The target is the At1g61320/AtMIF1 LRR domain-containing protein from asterids.

Target sequence: MPAGTGTSGRTPPHVERESGLLSTLGQDLKRLRKLDLSFNDMLLDKELISMLVSCNNLNELKVRGCKKLTNLAVVSLAKCCERLQSVDVMYCCGMDAQGVEFFVLNSPNLRLLHVEGNKVSDVARTWASHKSIEVVA

Starting minibinder: GVITAEYDKLPDNAVLVYPLDSRATIKKVIDEYGREIRYDERRIGEWIKLVVHMNKGARVVRIFL

This is the structural model for those sequences.
Amino acid sequence: MPAGTGTSGRTPPHVERESGLLSTLGQDLKRLRKLDLSFNDMLLDKELISMLVSCNNLNELKVRGCKKLTNLAVVSLAKCCERLQSVDVMYCCGMDAQGVEFFVLNSPNLRLLHVEGNKVSDVARTWASHKSIEVVA
Amino acid sequence: GVITAEYDKLPDNAVLVYPLDSRATIKKVIDEYGREIRYDERRIGEWIKLVVHMNKGARVVRIFL
């Protein structure tokens, strides 16, 4: 199998394979460092999560304006992508302060978060300050 | 939209695959140096399988939709 090839897409199908597509993506997703899927209106939690379980080395994820993503997306990010340092969830109208708070409290390497200020609870803001997480509203 | 994916160092002749929504129209695919990247696309049901043949030495794919 070719070493080091592959990529992640914004809308992989369900967990099952498509003619070896997921196999290729799975092997090469470990090399993916930064992914920007901003303004992809059709991106669903399920599709993003399927990619995330293979992206252990992802440092940066931007999903600005991905309107169909919900709190489940950021819960899954915290669980699957422990190396995330920079995340942009600005204008993800399916996410609220509760999801953002969970993400901030449970993302061990987070350093930068872009999110609307009205979604940042006092708890999340205090924690971010304590951990030197920059929140850009 | 634009999809931007950045990788750690890739092997020469890396082949990268992106599943895209079948309604997507791929306008161009370039690397971080602005060089066009050769690609093929094939419809598979509700999806487009975009196959990108990465340029030597490049680590970033930008897909313009």

Every structure and binding effect described here is computed, not measured.

Design 1 makes the edits E6→P/P11→M. The binder's E6, in strand 1, forms backbone hydrogen bonds with target R33 and K34, while its loop residue P11 grazes target R31. Might this variant be expected to bind more poorly than the starting design?

Prediction: Yes, far poorer binding is expected, and the start remains the running best. No reliable binding pose emerges. Proline lacks a backbone NH, so it probably disrupts pairing with the target's strand, though the methionine may contribute.

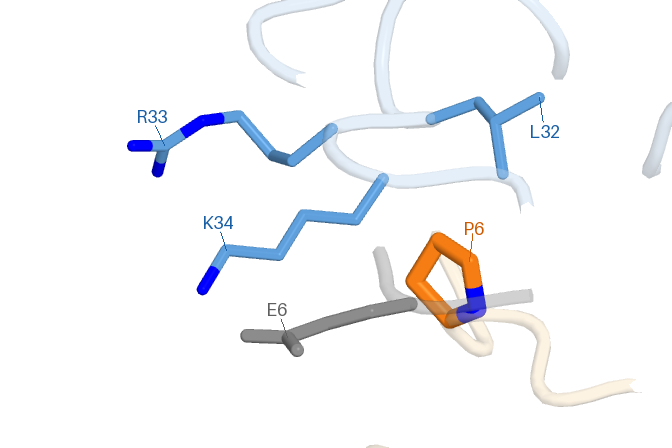
E6→P laid onto the earlier pose beside target L32, R33 and K34, with the old side chain gray, the new one orange and target residues blue. Throughout, dashed lines are the polar contacts of just the one model drawn; the text follows the consensus of the predictions, so the two can differ.

Design 2 tries L65→Y in strand 6, where the leucine only brushes target N40. Is this a better binder than the running best?

Prediction: Yes, it should bind better, and the edit is kept. Y65 hydrogen-bonds to target N40 and the pose shifts. Tyrosine's reach and hydroxyl plausibly suit this polar loop residue.

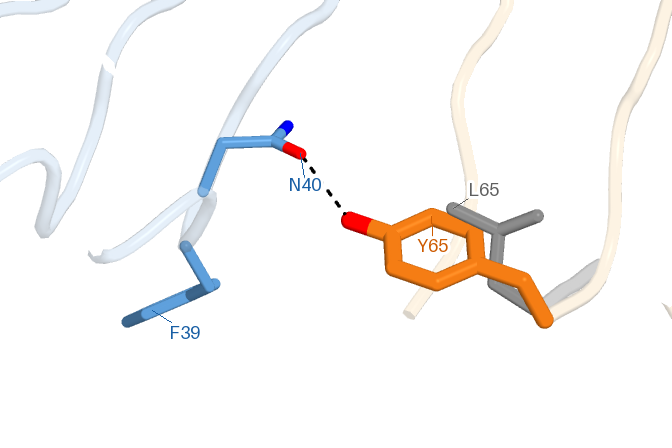
L65→Y with target F39 and N40.

Design 3 combines Y7→H/V17→T. Y7, in strand 1, rests on target R31 and L32, and V17, in strand 2, on target L25. Is it worth synthesizing for tighter binding?

Prediction: No, it probably binds worse, so both edits are dropped. The pose moves, yet both residues keep their partners, leaving the contacts with no clear explanation.

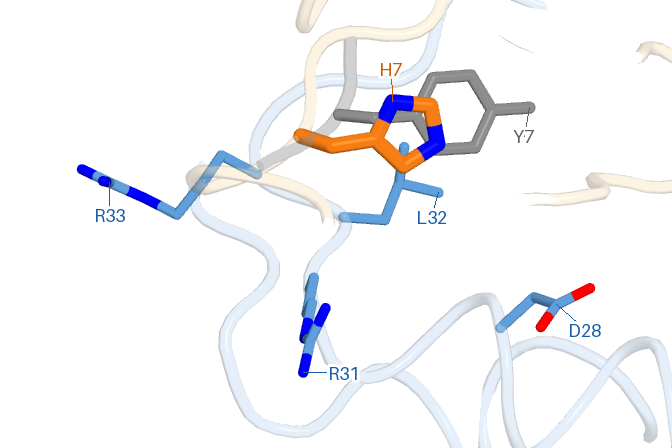
Y7→H with target D28, R31, L32 and R33.

Design 4 pairs V17→T/Y18→F in strand 2. V17 lies against target L25, and Y18 has no lasting target contact. Should we expect weaker binding?

Prediction: No, it should bind better, and becomes the running best. T17 meets target T24 and hydrogen-bonds to the target at D28 through a backbone group, while F18 makes no stable contact. The binder's P11 also reaches target R31, and its K49 bonds to target T24. Neither edit can claim the gain alone, but threonine's presence here makes histidine the likelier problem in design 3.

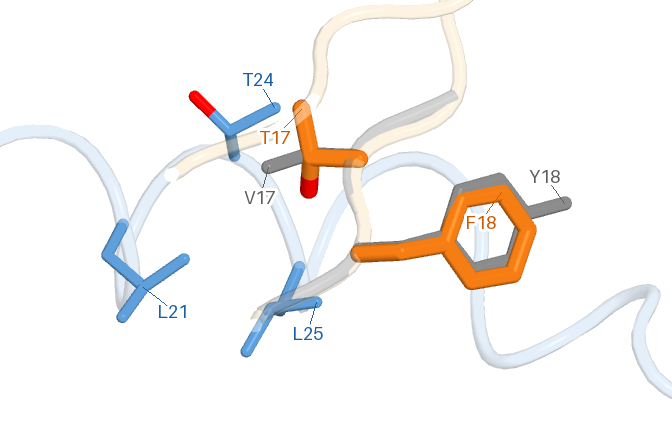
V17→T/Y18→F, the old binder laid onto the new pose, with target L21, T24 and L25.

Design 5 brings G1→P/L16→V/D21→L. G1 has no regular partner; in strand 2, L16 leans on target D28 and D21 on target M42. Does this outdo the running best?

Prediction: Yes, it should bind far better, and all three edits carry forward. P1 meets target N40, V16 skims target D28, and L21 lies against target E47. The binder's T17, F18 and P19 settle onto target L25, L35 and L29, respectively, while the contacts with target T24 and that of binder P11 disappear. Strand 2 appears better seated on the target's leucines, perhaps helped by removing an acid near target E47.

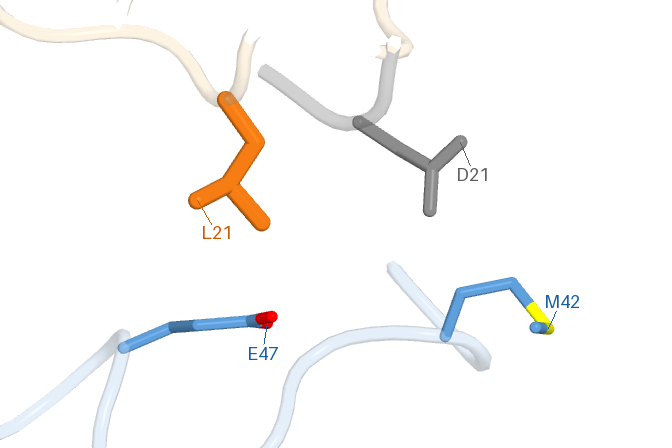
D21→L with target M42 and E47.

Design 6 tests K9→D/V60→T, in a loop and strand 6. Neither residue consistently touches the target. Would making it be worthwhile for affinity?

Prediction: Probably not; binding looks unchanged, and the running best stands. The new residues also stay clear of the target, which likely explains the tolerance, although binder K49 loses touch with target L25.

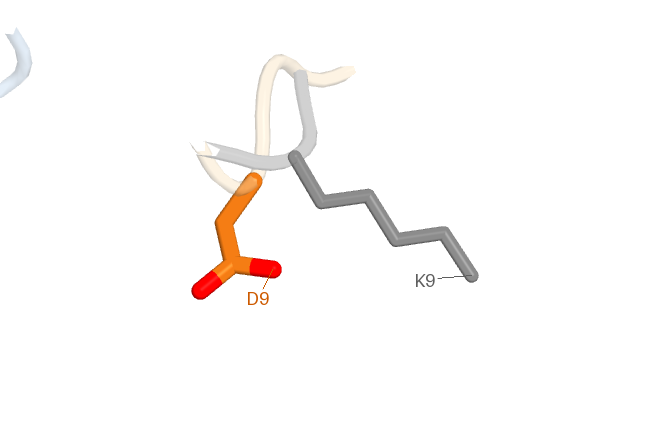
K9→D, with no target residue near enough to draw.

Design 7 makes Y7→L, replacing the ring that rests on target R31 and L32. Might binding suffer?

Prediction: No, binding should be similar, and the edit is not adopted. Leucine covers the same residues, although binder T17, F18 and P19 lose contacts with target D28, L35 and L29. Nonpolar bulk seems sufficient here, which would fit the doubts about the more polar histidine.

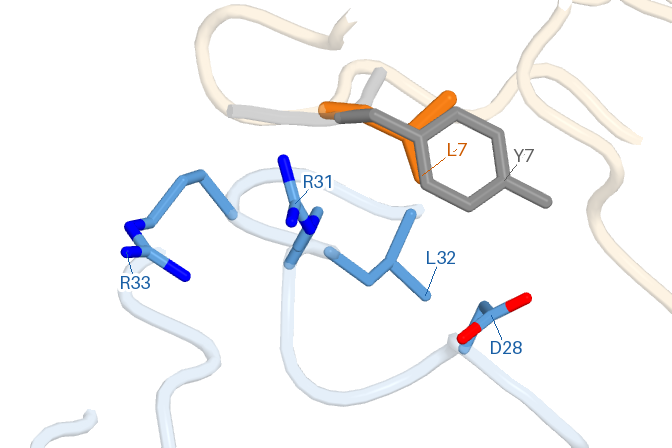
Y7→L with target D28, R31, L32 and R33.

Design 8 tries E6→H/L21→N. E6 pairs with the backbone of target R33 and K34, and binder L21 sits against target E47. Is this the better binder?

Prediction: No, it is expected to bind worse and is set aside. H6 preserves the pairing, but N21 hardly reaches target E47, and strand 2 loses contacts with target D28, L29 and L35. A small polar residue at 21 is a plausible cause, though it is not tested alone.

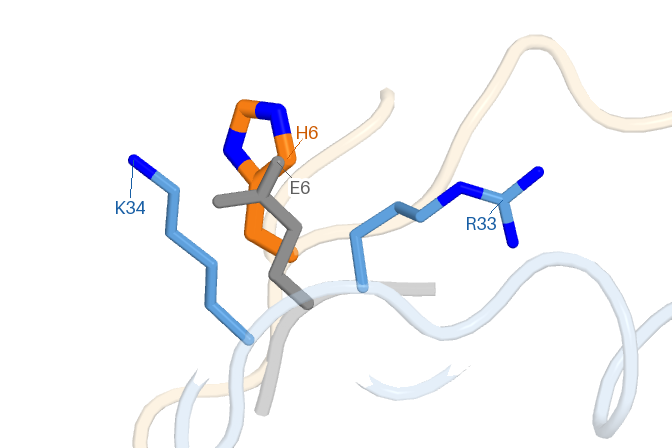
E6→H, the old binder laid onto the new pose, with target R33 and K34.

Design 9 makes L21→F, again changing the binder residue that lies against target E47. Is it worth synthesizing for a tighter grip?

Prediction: Yes, likely worth it, and it becomes the running best. F21 spans target L43, E47 and M51. The broad ring probably covers this largely nonpolar patch more fully, outweighing a lost backbone hydrogen bond between binder V2 and target N40.

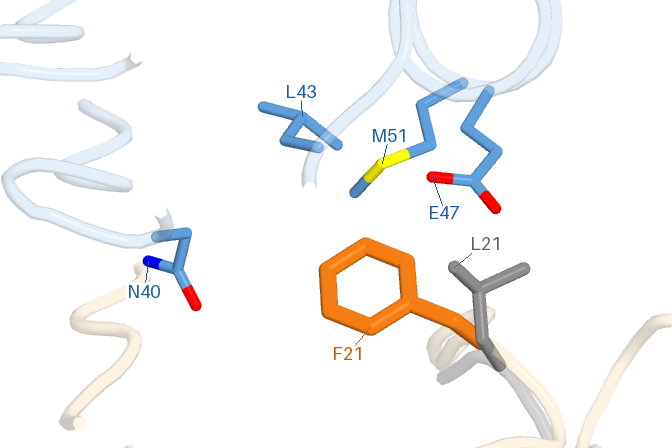
L21→F with target N40, L43, E47 and M51.

Design 10 combines E6→L/F18→Y/I44→V. E6 pairs with the target's strand, F18 now contacts target L35 and M51, and I44, in strand 4, touches target E16 and L21. Might it bind more poorly?

Prediction: Yes, much poorer binding is expected, so none is kept. L6 retains the pairing, but Y18 loses target M51, V44 loses target E16, and binder E46 no longer bonds to target E18. A hydroxyl in nonpolar surroundings and a shorter side chain at 44 could both cost something.

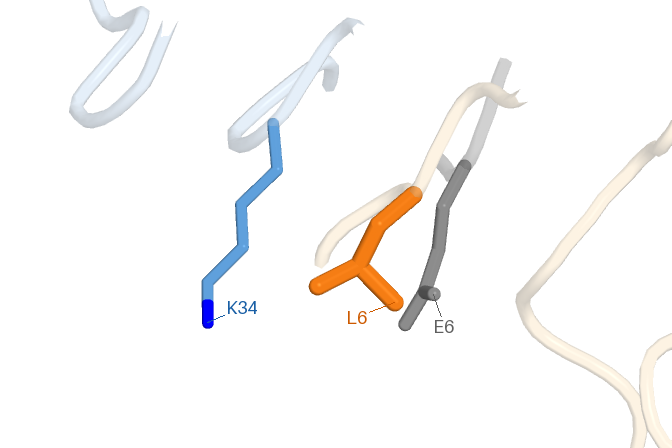
E6→L with target K34.

Design 11 tests F18→I/R23→M. F18 lies on target L35 and M51. The loop residue R23 rests on target M42, hydrogen-bonds to its backbone and forms a salt bridge with target E47. Does this improve on the running best?

Prediction: No, it should bind far worse and is discarded. Neither replacement holds a target contact, and the bond from binder E46 to target E18 goes too. Isoleucine presumably lacks the ring's reach, while methionine cannot supply arginine's charge or hydrogen bonding.

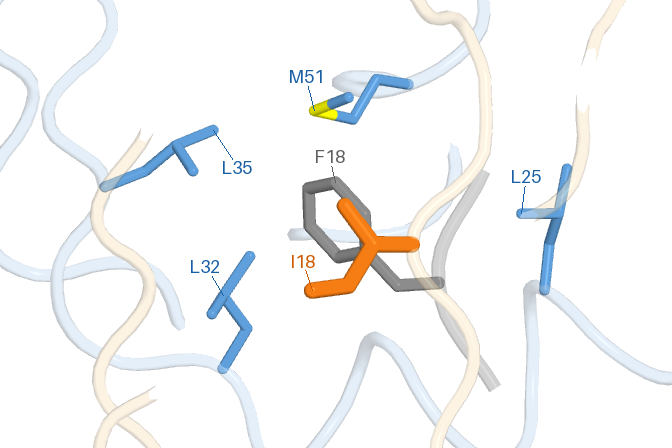
F18→I with target L25, L32, L35 and M51.

Design 12 makes F21→Y/W47→F. F21 covers target L43, E47 and M51, while W47, in strand 5, touches target E18, L21, E47, S50 and M51. Is it one to make for tighter binding?

Prediction: No, it probably binds far worse, and the running best holds. Both new rings keep only target E47, the pose shifts, and binder F18 and P19 lose target L35, M51 and L29. The smaller ring, the added hydroxyl or both may unseat the hydrophobic cluster.

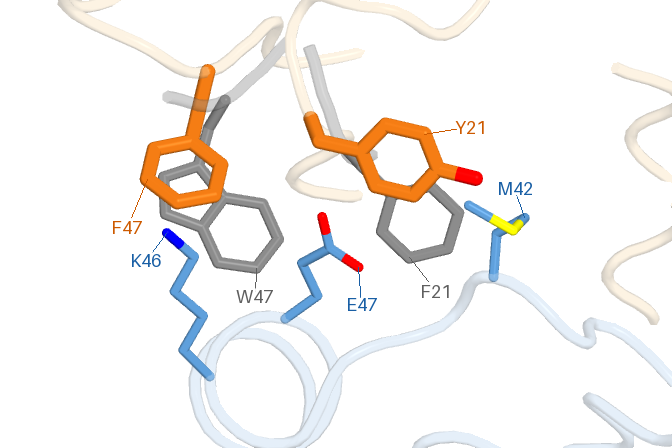
F21→Y/W47→F, the old binder laid onto the new pose, with target M42, K46 and E47.

Design 13 brings P1→W/D8→Q/V16→F. P1 grazes target F39 and N40, and V16 contacts target D28. The loop residue D8 bonds backbone to backbone with target R31 and forms a salt bridge with target R33. Should we expect poorer binding?

Prediction: Yes, poorer binding is expected, and the edits are dropped. W1 gains contacts with target N40, D41 and M42, and F16 stays on target D28. Q8 keeps the backbone bond but trades the salt bridge for a hydrogen bond. That lost charge may matter, as may the contacts that binder L10 and E46 lose with target R31 and E18.

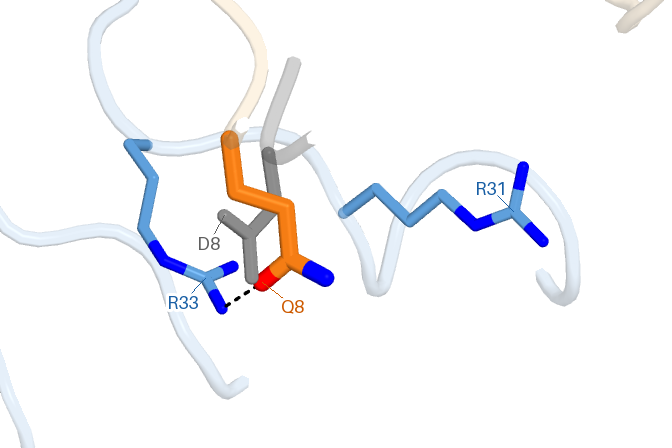
D8→Q with target R31 and R33.

Design 14 tries Y7→L/G45→L/E46→T. Y7 rests on target R31 and L32; in a loop, G45 brushes target E18 and E46 makes a backbone hydrogen bond with it. Is this a stronger binder than the running best?

Prediction: No, it should be weaker and is not kept. L7 holds its partners and L45 reaches target H14, but T46 loses contact, and strand 2 gives up contacts with target D28, L35 and M51. Since Y7→L alone was neutral earlier, suspicion falls on the loop, which may need glycine's flexibility.

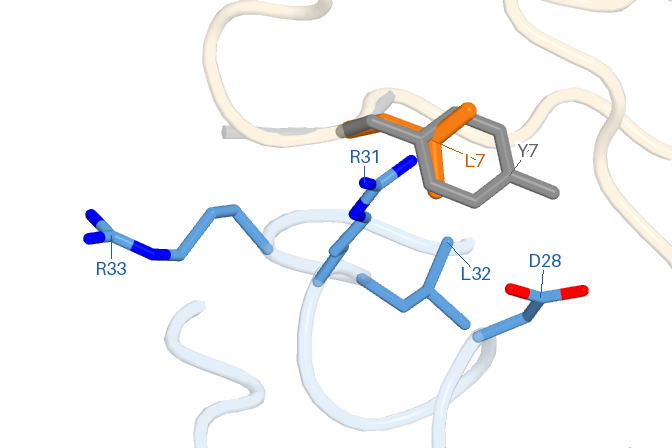
Y7→L with target D28, R31, L32 and R33.

Design 15 pairs the loop edits L10→D/R23→K. L10 touches target R31, and R23 engages target M42 and E47. Would synthesis be justified for better affinity?

Prediction: No, it probably binds worse, so neither edit stays. D10 still touches target R31, but K23 finds no lasting partner, and contacts with target D28 and E18 are lost elsewhere. Charge alone seems unable to replace arginine's branched, hydrogen-bonding tip, though the aspartate may share the blame.

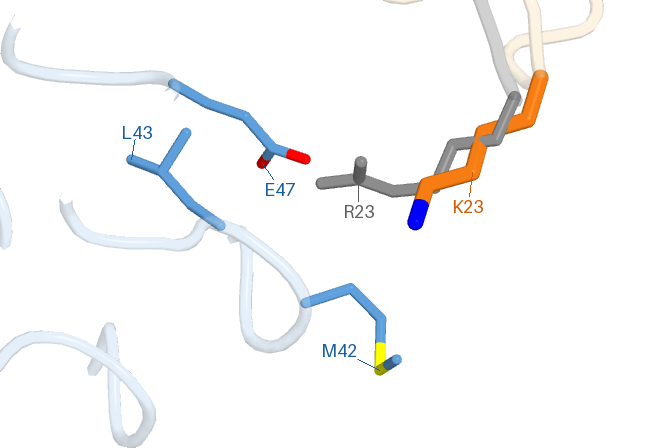
R23→K with target M42, L43 and E47.

Design 16 makes E46→A, at the residue with a backbone hydrogen bond to target E18. Might this weaken binding?

Prediction: No, binding should be similar, and the running best is retained. A46 only skims target E18, and binder V16 leaves target D28. The bond appears dispensable, so its loss probably does not explain the earlier declines.

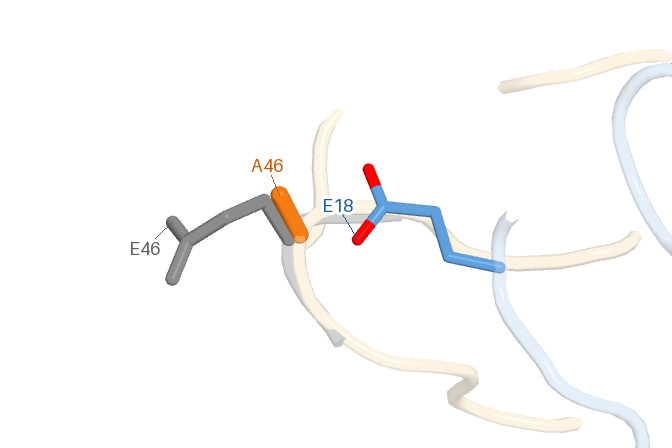
E46→A with target E18.

Design 17 tests T17→Y. The threonine lies on target L25 and hydrogen-bonds to target D28 through both backbone and side-chain groups. Does tyrosine make a better binder?

Prediction: No, a poorer one is expected, and threonine stays. Y17 contacts both residues without those hydrogen bonds, and binder V16 loses target D28. A short hydroxyl-bearing side chain seems better placed to meet the aspartate.

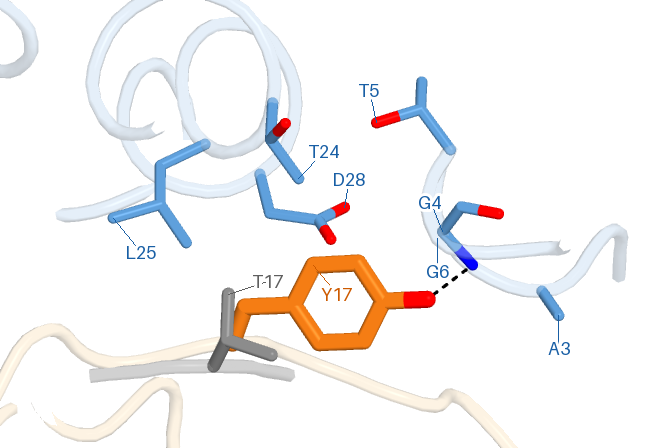
T17→Y with target A3, G4, T5, G6, T24, L25 and D28.

Design 18 makes R42→N in strand 4, where the arginine has no persistent target contact. Is it worth making for tighter binding?

Prediction: Probably not; binding looks unchanged, and the edit is left out. N42 likewise makes no stable contact, suggesting that this position contributes little.

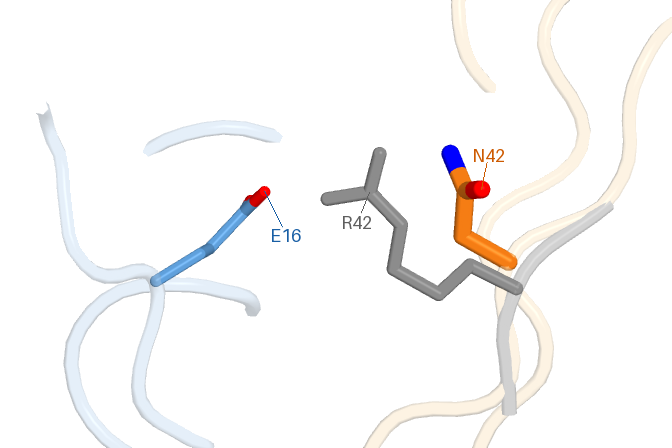
R42→N with target E16.

The best overall is design 9, which carries G1→P/L16→V/V17→T/Y18→F/D21→F/L65→Y. It has a confidently modelled interface and is predicted to bind far better than the start.

Final sequence: PVITAEYDKLPDNAVVTFPLFSRATIKKVIDEYGREIRYDERRIGEWIKLVVHMNKGARVVRIFY

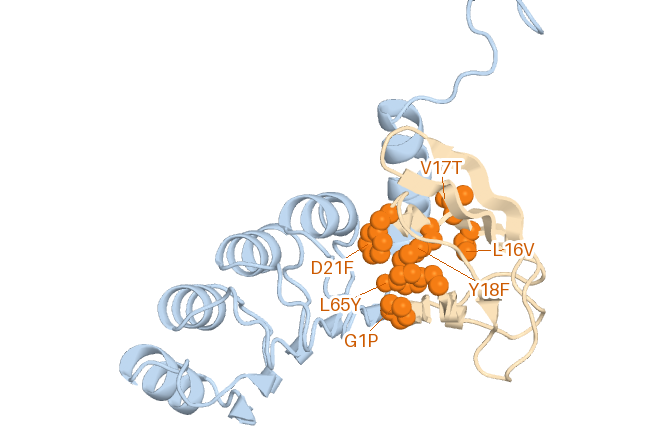
The final complex, with the target pale blue, the binder pale orange and side chains that differ from the start as orange spheres.

Against this target, the predictions favor a binder whose T4, E6 and D8 pair through their backbones with the stretch from target R31 to D36, with nonpolar bulk at binder position 7. They also favor a hydrophobic cluster of binder F18, P19, F21 and W47 over target L21, L25, L29, L35, L43 and M51. Around it belong well-matched polar groups: binder T17 for target D28, R23 for target M42 and E47, Y65 for target N40, and probably an acidic residue at 8 for target R33.

They disfavor a bulky ring at binder position 17. From combined edits, and so less surely, they also disfavor proline at 6, smaller or hydroxylated residues in the aromatic cluster, and replacing R23 or G45. The edits tried at binder positions 9, 42 and 60, and alanine at 46, leave predicted binding about the same.